# Fitting a minibinder to a nonpolar patch on RatA

How does a small protein grip a surface that offers few partners for hydrogen bonds? That is the problem at this site on RatA, the bacterial ribosome association toxin, where a helix rich in leucine, isoleucine and valine lies beside an aromatic loop. Such surfaces are usually bound by matching their shape and shielding them from water.

The target sequence is: MPFVKETVYINAPPEKVYDVIADVENFWRFSNLIKSITASGAATYHWIVNVYGIELEWEAKVVENIKPTRFAWESISGVENSGAYILESTKDGTNVIFSMEYHLPNLILEKLAQVVTGGFMEKVASEILANVKKELEVS

The starting binder, 67 residues long, is: DDRFAGFAPDQQTVLREYERVLRDARRNGEDVISAAFRFLDRAVKTTDVNFDDDLTDELVEVAAELA

Computed backbone of the complex, before any changes:
């Protein structure tokens, strides 16, 4: 099962970091791969993401929403994925730990992604975290 | 000298068309990995070909070589 874990340090209070992360419908701004995120039910969001020209869709339900320390989701339909943001307060900011388990639509695409992309999901996760950091530190 | 000769006939058909599509993408300056993703997603959905481990490994190797 593919798994990604990335961390970033953000020079901002964890409450502000959490508010950005938990604002799910606006999270698309942190990656051009995310085409849309639309609220579709109680704590449930419909995601459309494009990876290498393949459109991936899923419904994600927020299963932990413990401000300002833990935000977690599980897919309930479509592409299987689950993950969490863990926020650890420091004297001057916040350590953000992102983790996710995921499946692509079939095993061939998973293997292709792992072998030929050199850690594609790690790069995407790192870029998202860097963009979140940039937004919070510029303000 | 035919790298695909050991595969079943329907698997060889997929491999040859896949390689052709990827070589065309590279020739045209297109993203070879994206071409591979699109081809394989369609092939799995639209054919009865057995994508066993040997075929899967060969498809990935072809993409790695051409990318």
């Amino acid at each position: 099962m593919p798994f990604v874990k990335e961390t970033v340090y953000i020079n901002a209070p964890p409450e502000k970091v959490y508010d950005v992360i938990a604002d799910v419908e606006n999270f698309w701004r942190f990656s051009n791969l995310i085409k849309s995120i639309t609220a579709s039910g109680a704590a449930t969001y419909h995601w459309i993401v494009n990876v290498y020209g393949i459109e991936l869709e899923w419904e994600a339900k927020v299963v932990e929403n413990i401000k300002p320390t833990r935000f977690a989701w599980e897919s309930i339909s479509g592409v299987e994925n689950s993950g969490a943001y863990i926020l650890e307060s420091t004297k001057d900011g916040t350590n953000v730990i992102f983790s996710m388990e995921y499946h692509l639509p079939n095993l061939i695409l998973e293997k292709l992604a792992q072998v030929v992309t050199g850690g594609f999901m790690e790069k995407v996760a790192s870029e998202i975290l860097a963009n979140v950091k940039k937004e919070l530190e510029v303000s | 000298d035919d790298r695909f000769a050991g595969f079943a006939p329907d698997q060889q058909t997929v491999l040859r068309e896949y390689e052709r599509v990827l070589r065309d993408a590279r020739r045209n300056g297109e993203d070879v990995i994206s071409a591979a993703f699109r081809f394989l997603d369609r092939a799995v959905k639209t054919t009865d070909v057995n994508f066993d481990d040997d075929l899967t490994d060969e498809l990935v190797e072809v993409a790695a070589e051409l990318a």

Every structure and binding outcome here is a computer prediction, and none has been measured.

The binder's second and third helices, with the loop between them, face the site. Each variant is built on the current lead, initially the starting design, and compared with it.

## The second and third helices

Does the variant with isoleucine 33 to leucine and alanine 64 to glycine show enhanced predicted affinity? No, it is diminished. Binder Leu33 keeps the contacts with target Tyr52 and Val116 and adds Thr117, while position 64 still only grazes Val116. Glycine may destabilise the third helix, but the paired replacements leave the cause open.

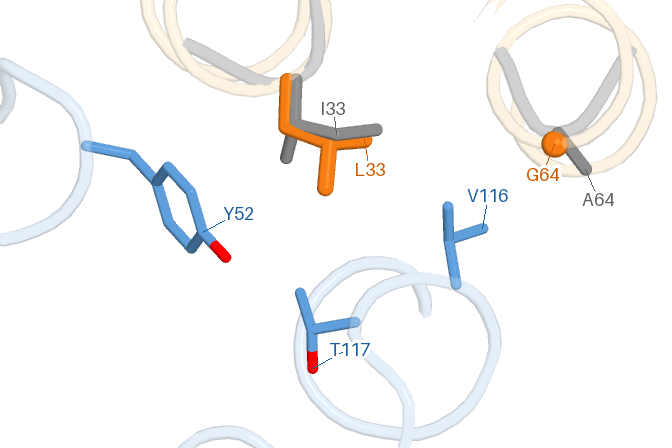
Isoleucine 33 to leucine and alanine 64 to glycine near target Tyr52, Val116 and Thr117, with old side chains gray, new ones orange and target residues blue. Each close-up shows one of several predicted models, with close polar atoms joined by dashes; the discussion ignores those that don't recur across predictions.

Leucine 40 to phenylalanine with phenylalanine 51 to tyrosine: keep or toss? Toss; predicted binding worsens greatly. Both original binder residues rest against target Ile108, and the variant has no reliable placement. A larger ring at 40 could crowd that spot, or the hydroxyl at 51 could lack a partner.

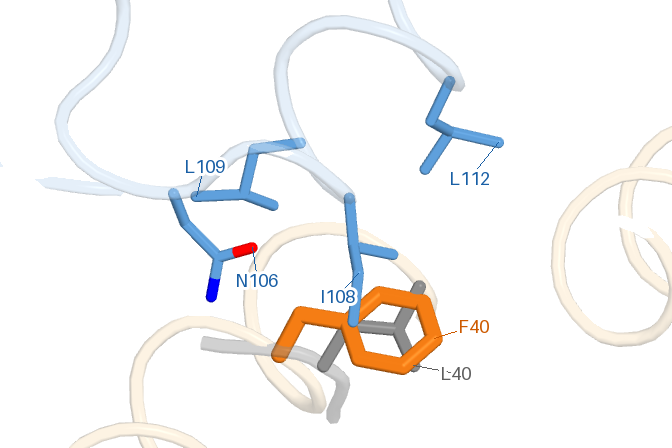
Leucine 40 to phenylalanine beside target Asn106, Ile108, Leu109 and Leu112.

Do valine 44 to leucine and threonine 56 to glutamate strengthen the binder's hold? No, computed binding gets much weaker. In the lead, binder Val44 meets target Asn106 and binder Thr56 meets Ile108. The variant's position is uncertain, so a charge beside that isoleucine and extra bulk at 44 both remain suspects.

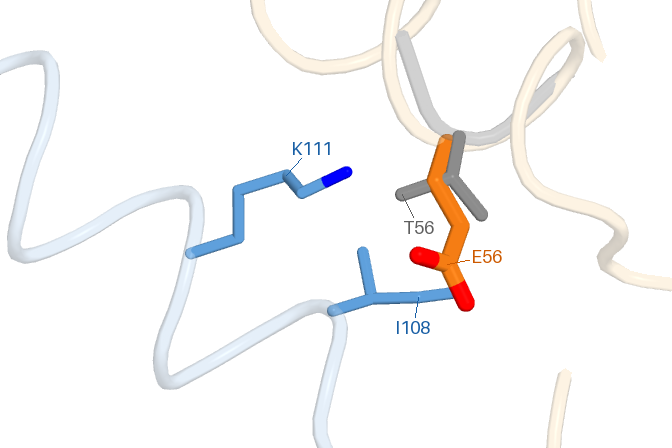
Threonine 56 to glutamate near target Ile108 and Lys111.

How do aspartate 41 to isoleucine and valine 60 to tryptophan alter recognition of the target? Predicted recognition worsens sharply. Binder Asp41 originally lies against target Ile54 and Leu109, and binder Val60 against Lys111, Leu112 and Val115. No dependable complex emerges. Tryptophan may be too large here, although the isoleucine could also be responsible.

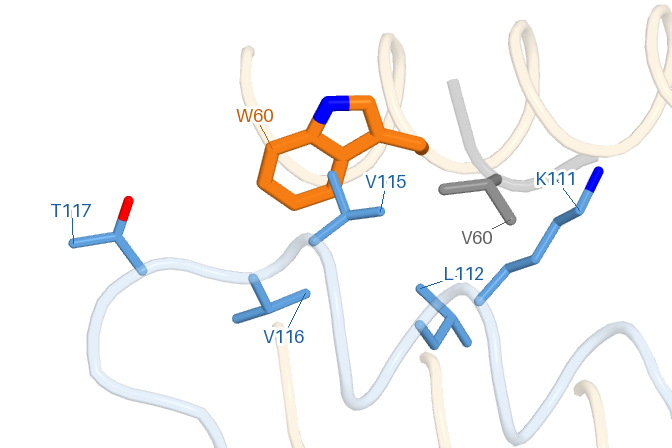
Valine 60 to tryptophan among target Lys111, Leu112, Val115, Val116 and Thr117.

## The first helix

Does arginine 23 to leucine make the binder bind better? No, predicted binding stays about the same. Neither side chain makes a lasting contact with RatA, which probably explains the indifference. The starting design remains the lead.

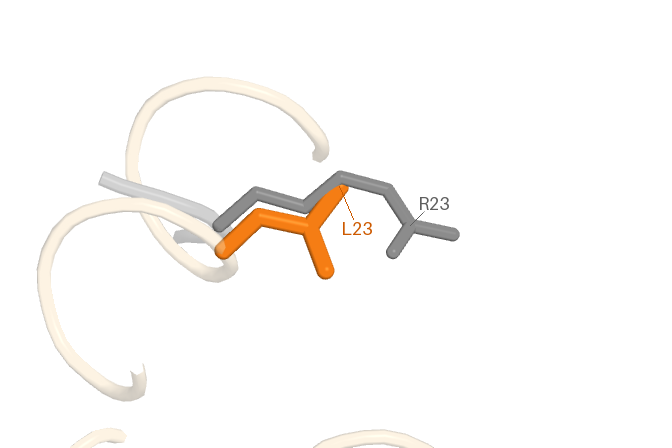
Arginine 23 to leucine, with no target residue near enough to draw.

## The rim of the patch

Would you keep the variant with aspartate 41 to histidine and alanine 64 to phenylalanine, or drop it? Keep it; predicted binding improves, and it becomes the current lead. Binder His41 retains target Ile54 and Leu109 and adds Pro105. Binder Phe64 settles against Val116, which alanine scarcely reached, while binder Phe37 loses contact with Ile54. Removing a charge from nonpolar surroundings and covering the valine could each help.

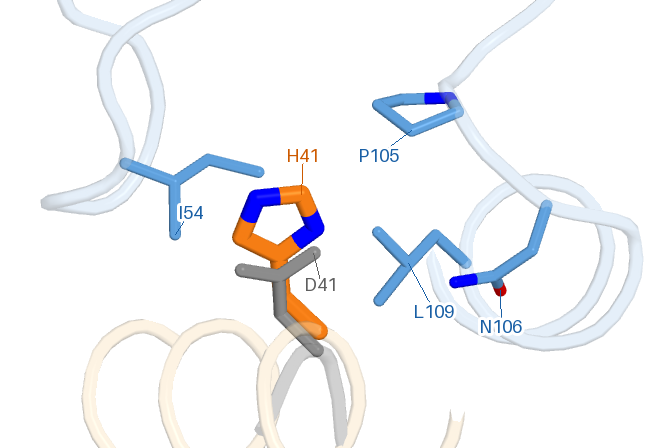
Aspartate 41 to histidine near target Ile54, Pro105, Asn106 and Leu109.

Does combining valine 44 to alanine with alanine 63 to glutamate enhance predicted affinity over this lead? No, it is greatly diminished, and the binder has no convincing position. Its Val44 had covered target Asn106, and its Ala63 had brushed Leu112. The variant may forfeit useful packing, bring a charge too near the leucine, or both.

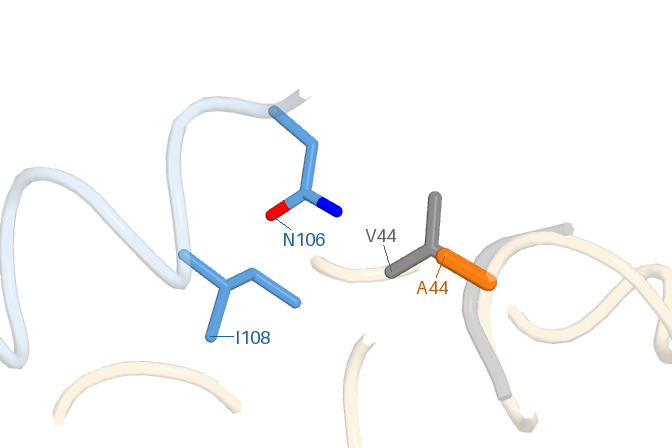
Valine 44 to alanine near target Asn106 and Ile108, with the variant overlaid on the earlier design's pose.

Isoleucine 33 to valine with glutamate 61 to alanine: keep or toss? Keep; computed binding improves, and both replacements pass into the current lead. Binder Val33 still touches target Tyr52 but gives up Val116, and position 61 has no consistent contact before or after. The contacts do not explain this gain.

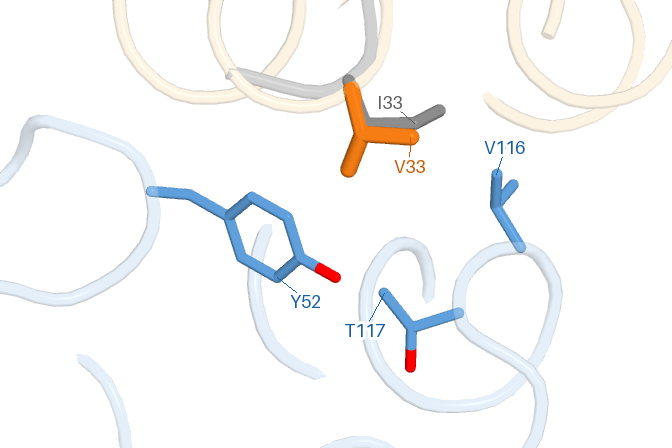
Isoleucine 33 to valine near target Tyr52, Val116 and Thr117.

## Around the target's helix

Do alanine 36 to serine and valine 60 to lysine strengthen the grip? No, predicted binding gets far weaker, with no trustworthy arrangement of the chains. In the lead, binder Ala36 touches target Leu112, and binder Val60 touches Lys111 and Val115. Both replacements add polarity at nonpolar contacts, and the new lysine might also repel Lys111.

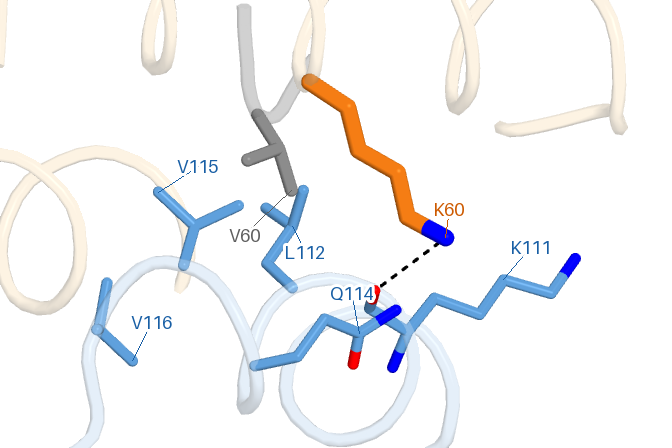
Valine 60 to lysine near target Lys111, Leu112, Gln114, Val115 and Val116.

How does leucine 40 to alanine alter recognition? Predicted recognition improves, making this the current lead. Binder Ala40 still contacts target Ile108, and binder Leu59 now reaches it too. Since this replacement comes alone, the gain belongs to it. The smaller side chain plausibly lets Ile108 nestle between the binder's helices.

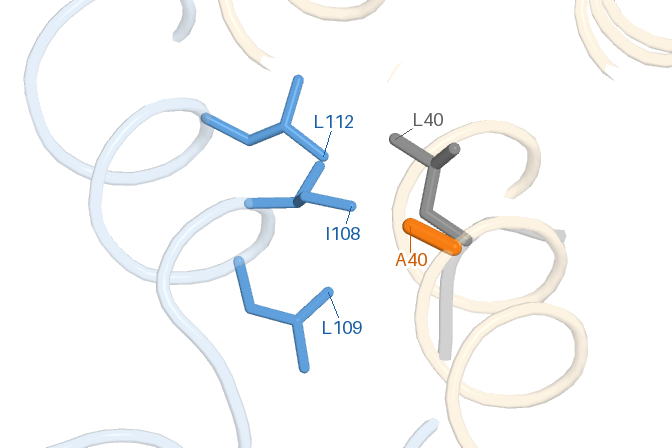
Leucine 40 to alanine beside target Ile108, Leu109 and Leu112.

Does leucine 59 to phenylalanine, then, make for better binding? No, computed binding is about the same. The ring meets target Ile108 as leucine does, and binder Thr56 gains a contact with target Leu107. This position seems to accept either nonpolar side chain, and the lead keeps Leu59.

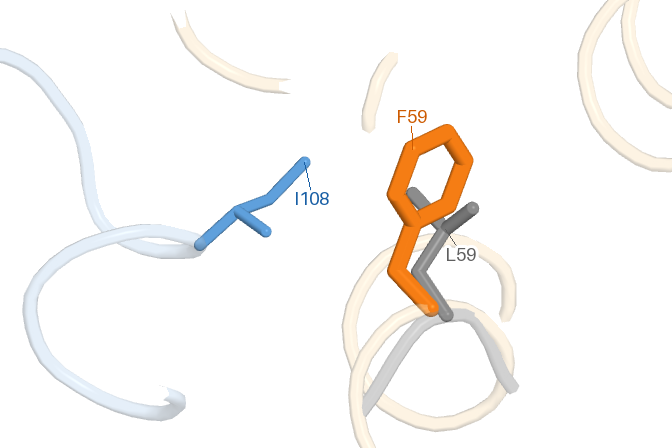
Leucine 59 to phenylalanine beside target Ile108.

Would you keep or drop alanine 36 to glutamate with phenylalanine 64 to tyrosine? Drop it; predicted binding suffers badly. The lead's contacts at these positions, with target Leu112 and Val116 respectively, cannot be followed into the variant because its placement is unreliable. Burying a large charged group against Leu112 is a likely cost, though tyrosine may contribute.

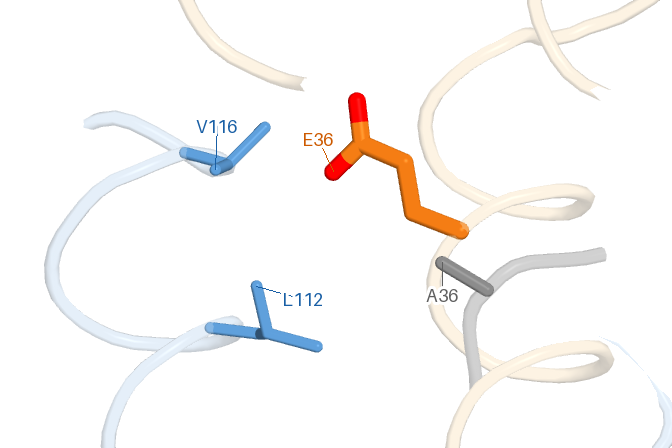
Alanine 36 to glutamate near target Leu112 and Val116.

## The binder's connecting loop

Does phenylalanine 51 to threonine show enhanced affinity? No, predicted affinity is greatly diminished. Binder Thr51 still touches target Ile108, while target Leu109 gains binder Ala40 as a partner and loses binder His41. A small polar side chain probably covers Ile108 less well than the ring, and may give the loop less support.

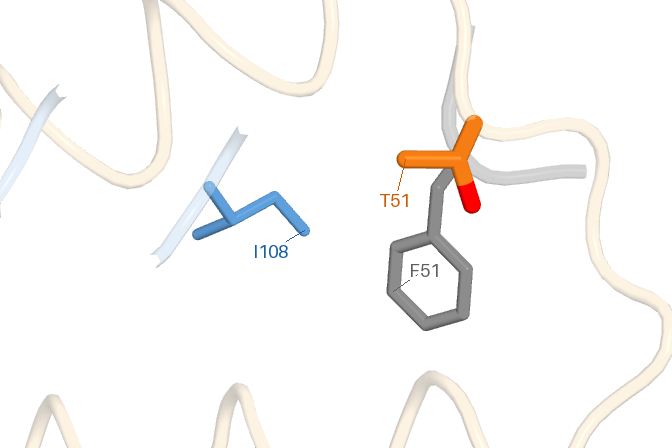
Phenylalanine 51 to threonine beside target Ile108.

## The face of the second helix

Alanine 40 to tryptophan: keep or toss? Toss; modelled binding worsens steeply. Where binder Ala40 fits against target Ile108, tryptophan yields no credible complex. The indole ring presumably occupies space that the target's helix needs.

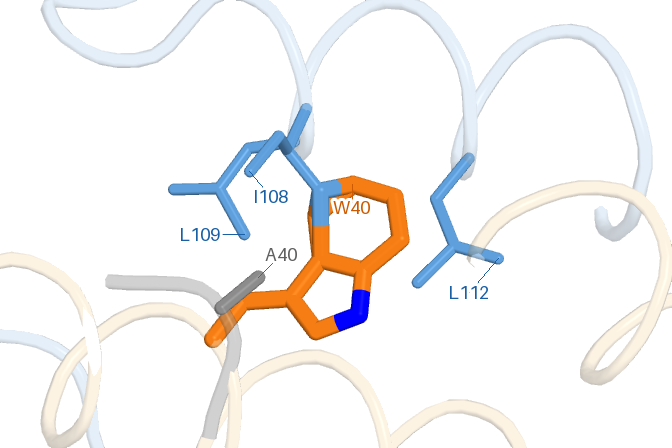
Alanine 40 to tryptophan near target Ile108, Leu109 and Leu112.

Do serine 34 to alanine and alanine 40 to leucine strengthen the hold? No, predicted binding gets weaker. Binder position 34 still meets target Tyr52, and position 40 still meets Ile108, but binder Leu59 loses its contact with that isoleucine. This mirrors the earlier gain from shrinking position 40, pointing to leucine's bulk, although losing the serine may also matter.

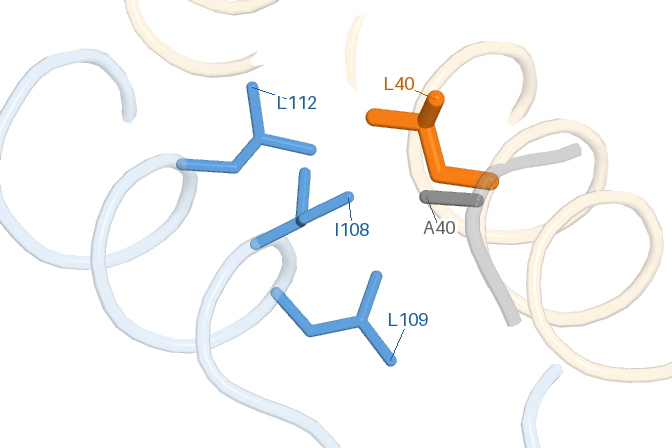
Alanine 40 to leucine near target Ile108, Leu109 and Leu112.

How do phenylalanine 37 to asparagine and valine 44 to leucine alter recognition? Predicted recognition becomes far worse, leaving the binder's position in doubt. In the lead, its Phe37 spans target Tyr52, Ile54, Leu109, Leu112 and Ala113, and its Val44 meets Asn106. Asparagine seems a poor filler for so nonpolar a hollow, but Leu44 also appeared in an earlier steep decline, so the blame cannot be assigned.

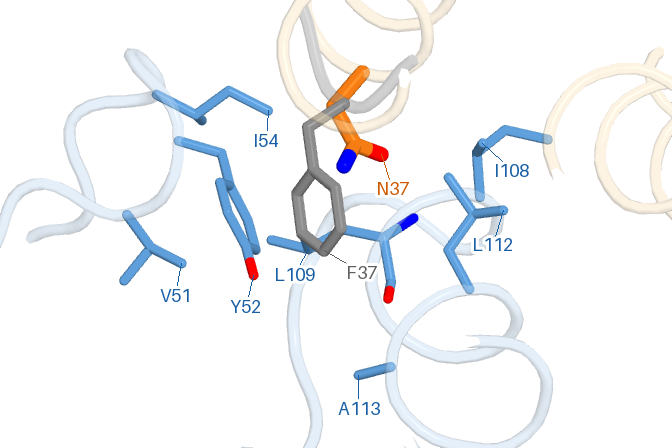
Phenylalanine 37 to asparagine among target Val51, Tyr52, Ile54, Ile108, Leu109, Leu112 and Ala113.

Does alanine 36 to leucine make the binder bind better? No, it is predicted to bind much worse. Binder Ala36 lies against target Leu112, whereas the leucine variant finds no secure placement. Because leucine is nonpolar and is the only change, lack of room is the likeliest explanation.

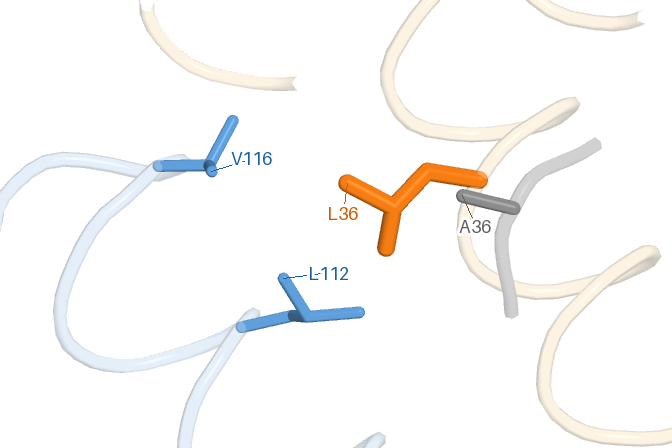
Alanine 36 to leucine near target Leu112 and Val116.

## What this surface asks of a binder

The best design overall carries Val33, Ala40, His41, Ala61 and Phe64. It is predicted to bind far better than the start, with a confidently modelled interface.

Its sequence is: DDRFAGFAPDQQTVLREYERVLRDARRNGEDVVSAAFRFAHRAVKTTDVNFDDDLTDELVAVAFELA

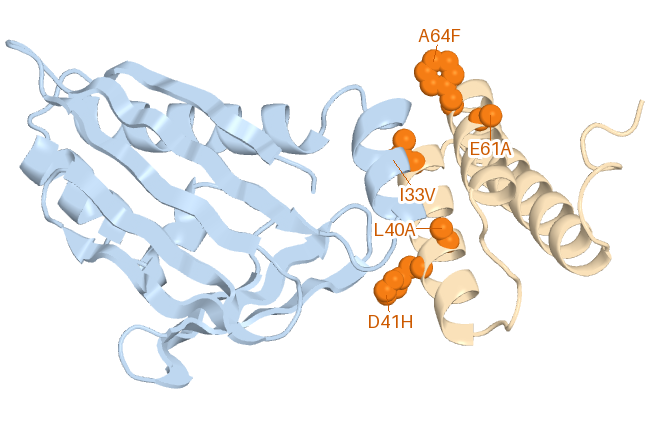
The final complex, with the target pale blue, the binder pale orange and side chains that differ from the start as orange spheres.

The predictions favor small side chains where the helices approach closely: binder Ala36 against target Leu112, and binder Ala40 against Ile108. Larger nonpolar residues complete the cover over Ile108, with phenylalanine at 51 and either leucine or phenylalanine at 59, alongside Thr56. Binder Phe37 bridges the target's helix and its Tyr52 and Ile54, though its contribution is never tested alone.

At the rim, the predictions favor binder His41 near target Pro105 and Leu109 together with binder Phe64 on target Val116, and Val33 on target Tyr52 together with Ala61. Each is supported only as a pair. The best design also retains Ser34 against target Tyr52, compact valines at 44 and 60, and a salt bridge from binder Asp57 to target Lys111.

The clearest things to avoid are bulk at 36 or 40 and trading the ring at 51 for threonine. New charges at 36, 56, 60 or 63 also accompany large predicted losses, always alongside another replacement. Extra contacts alone are a poor guide here, and the predictions favor nonpolar side chains sized to the space RatA leaves for them.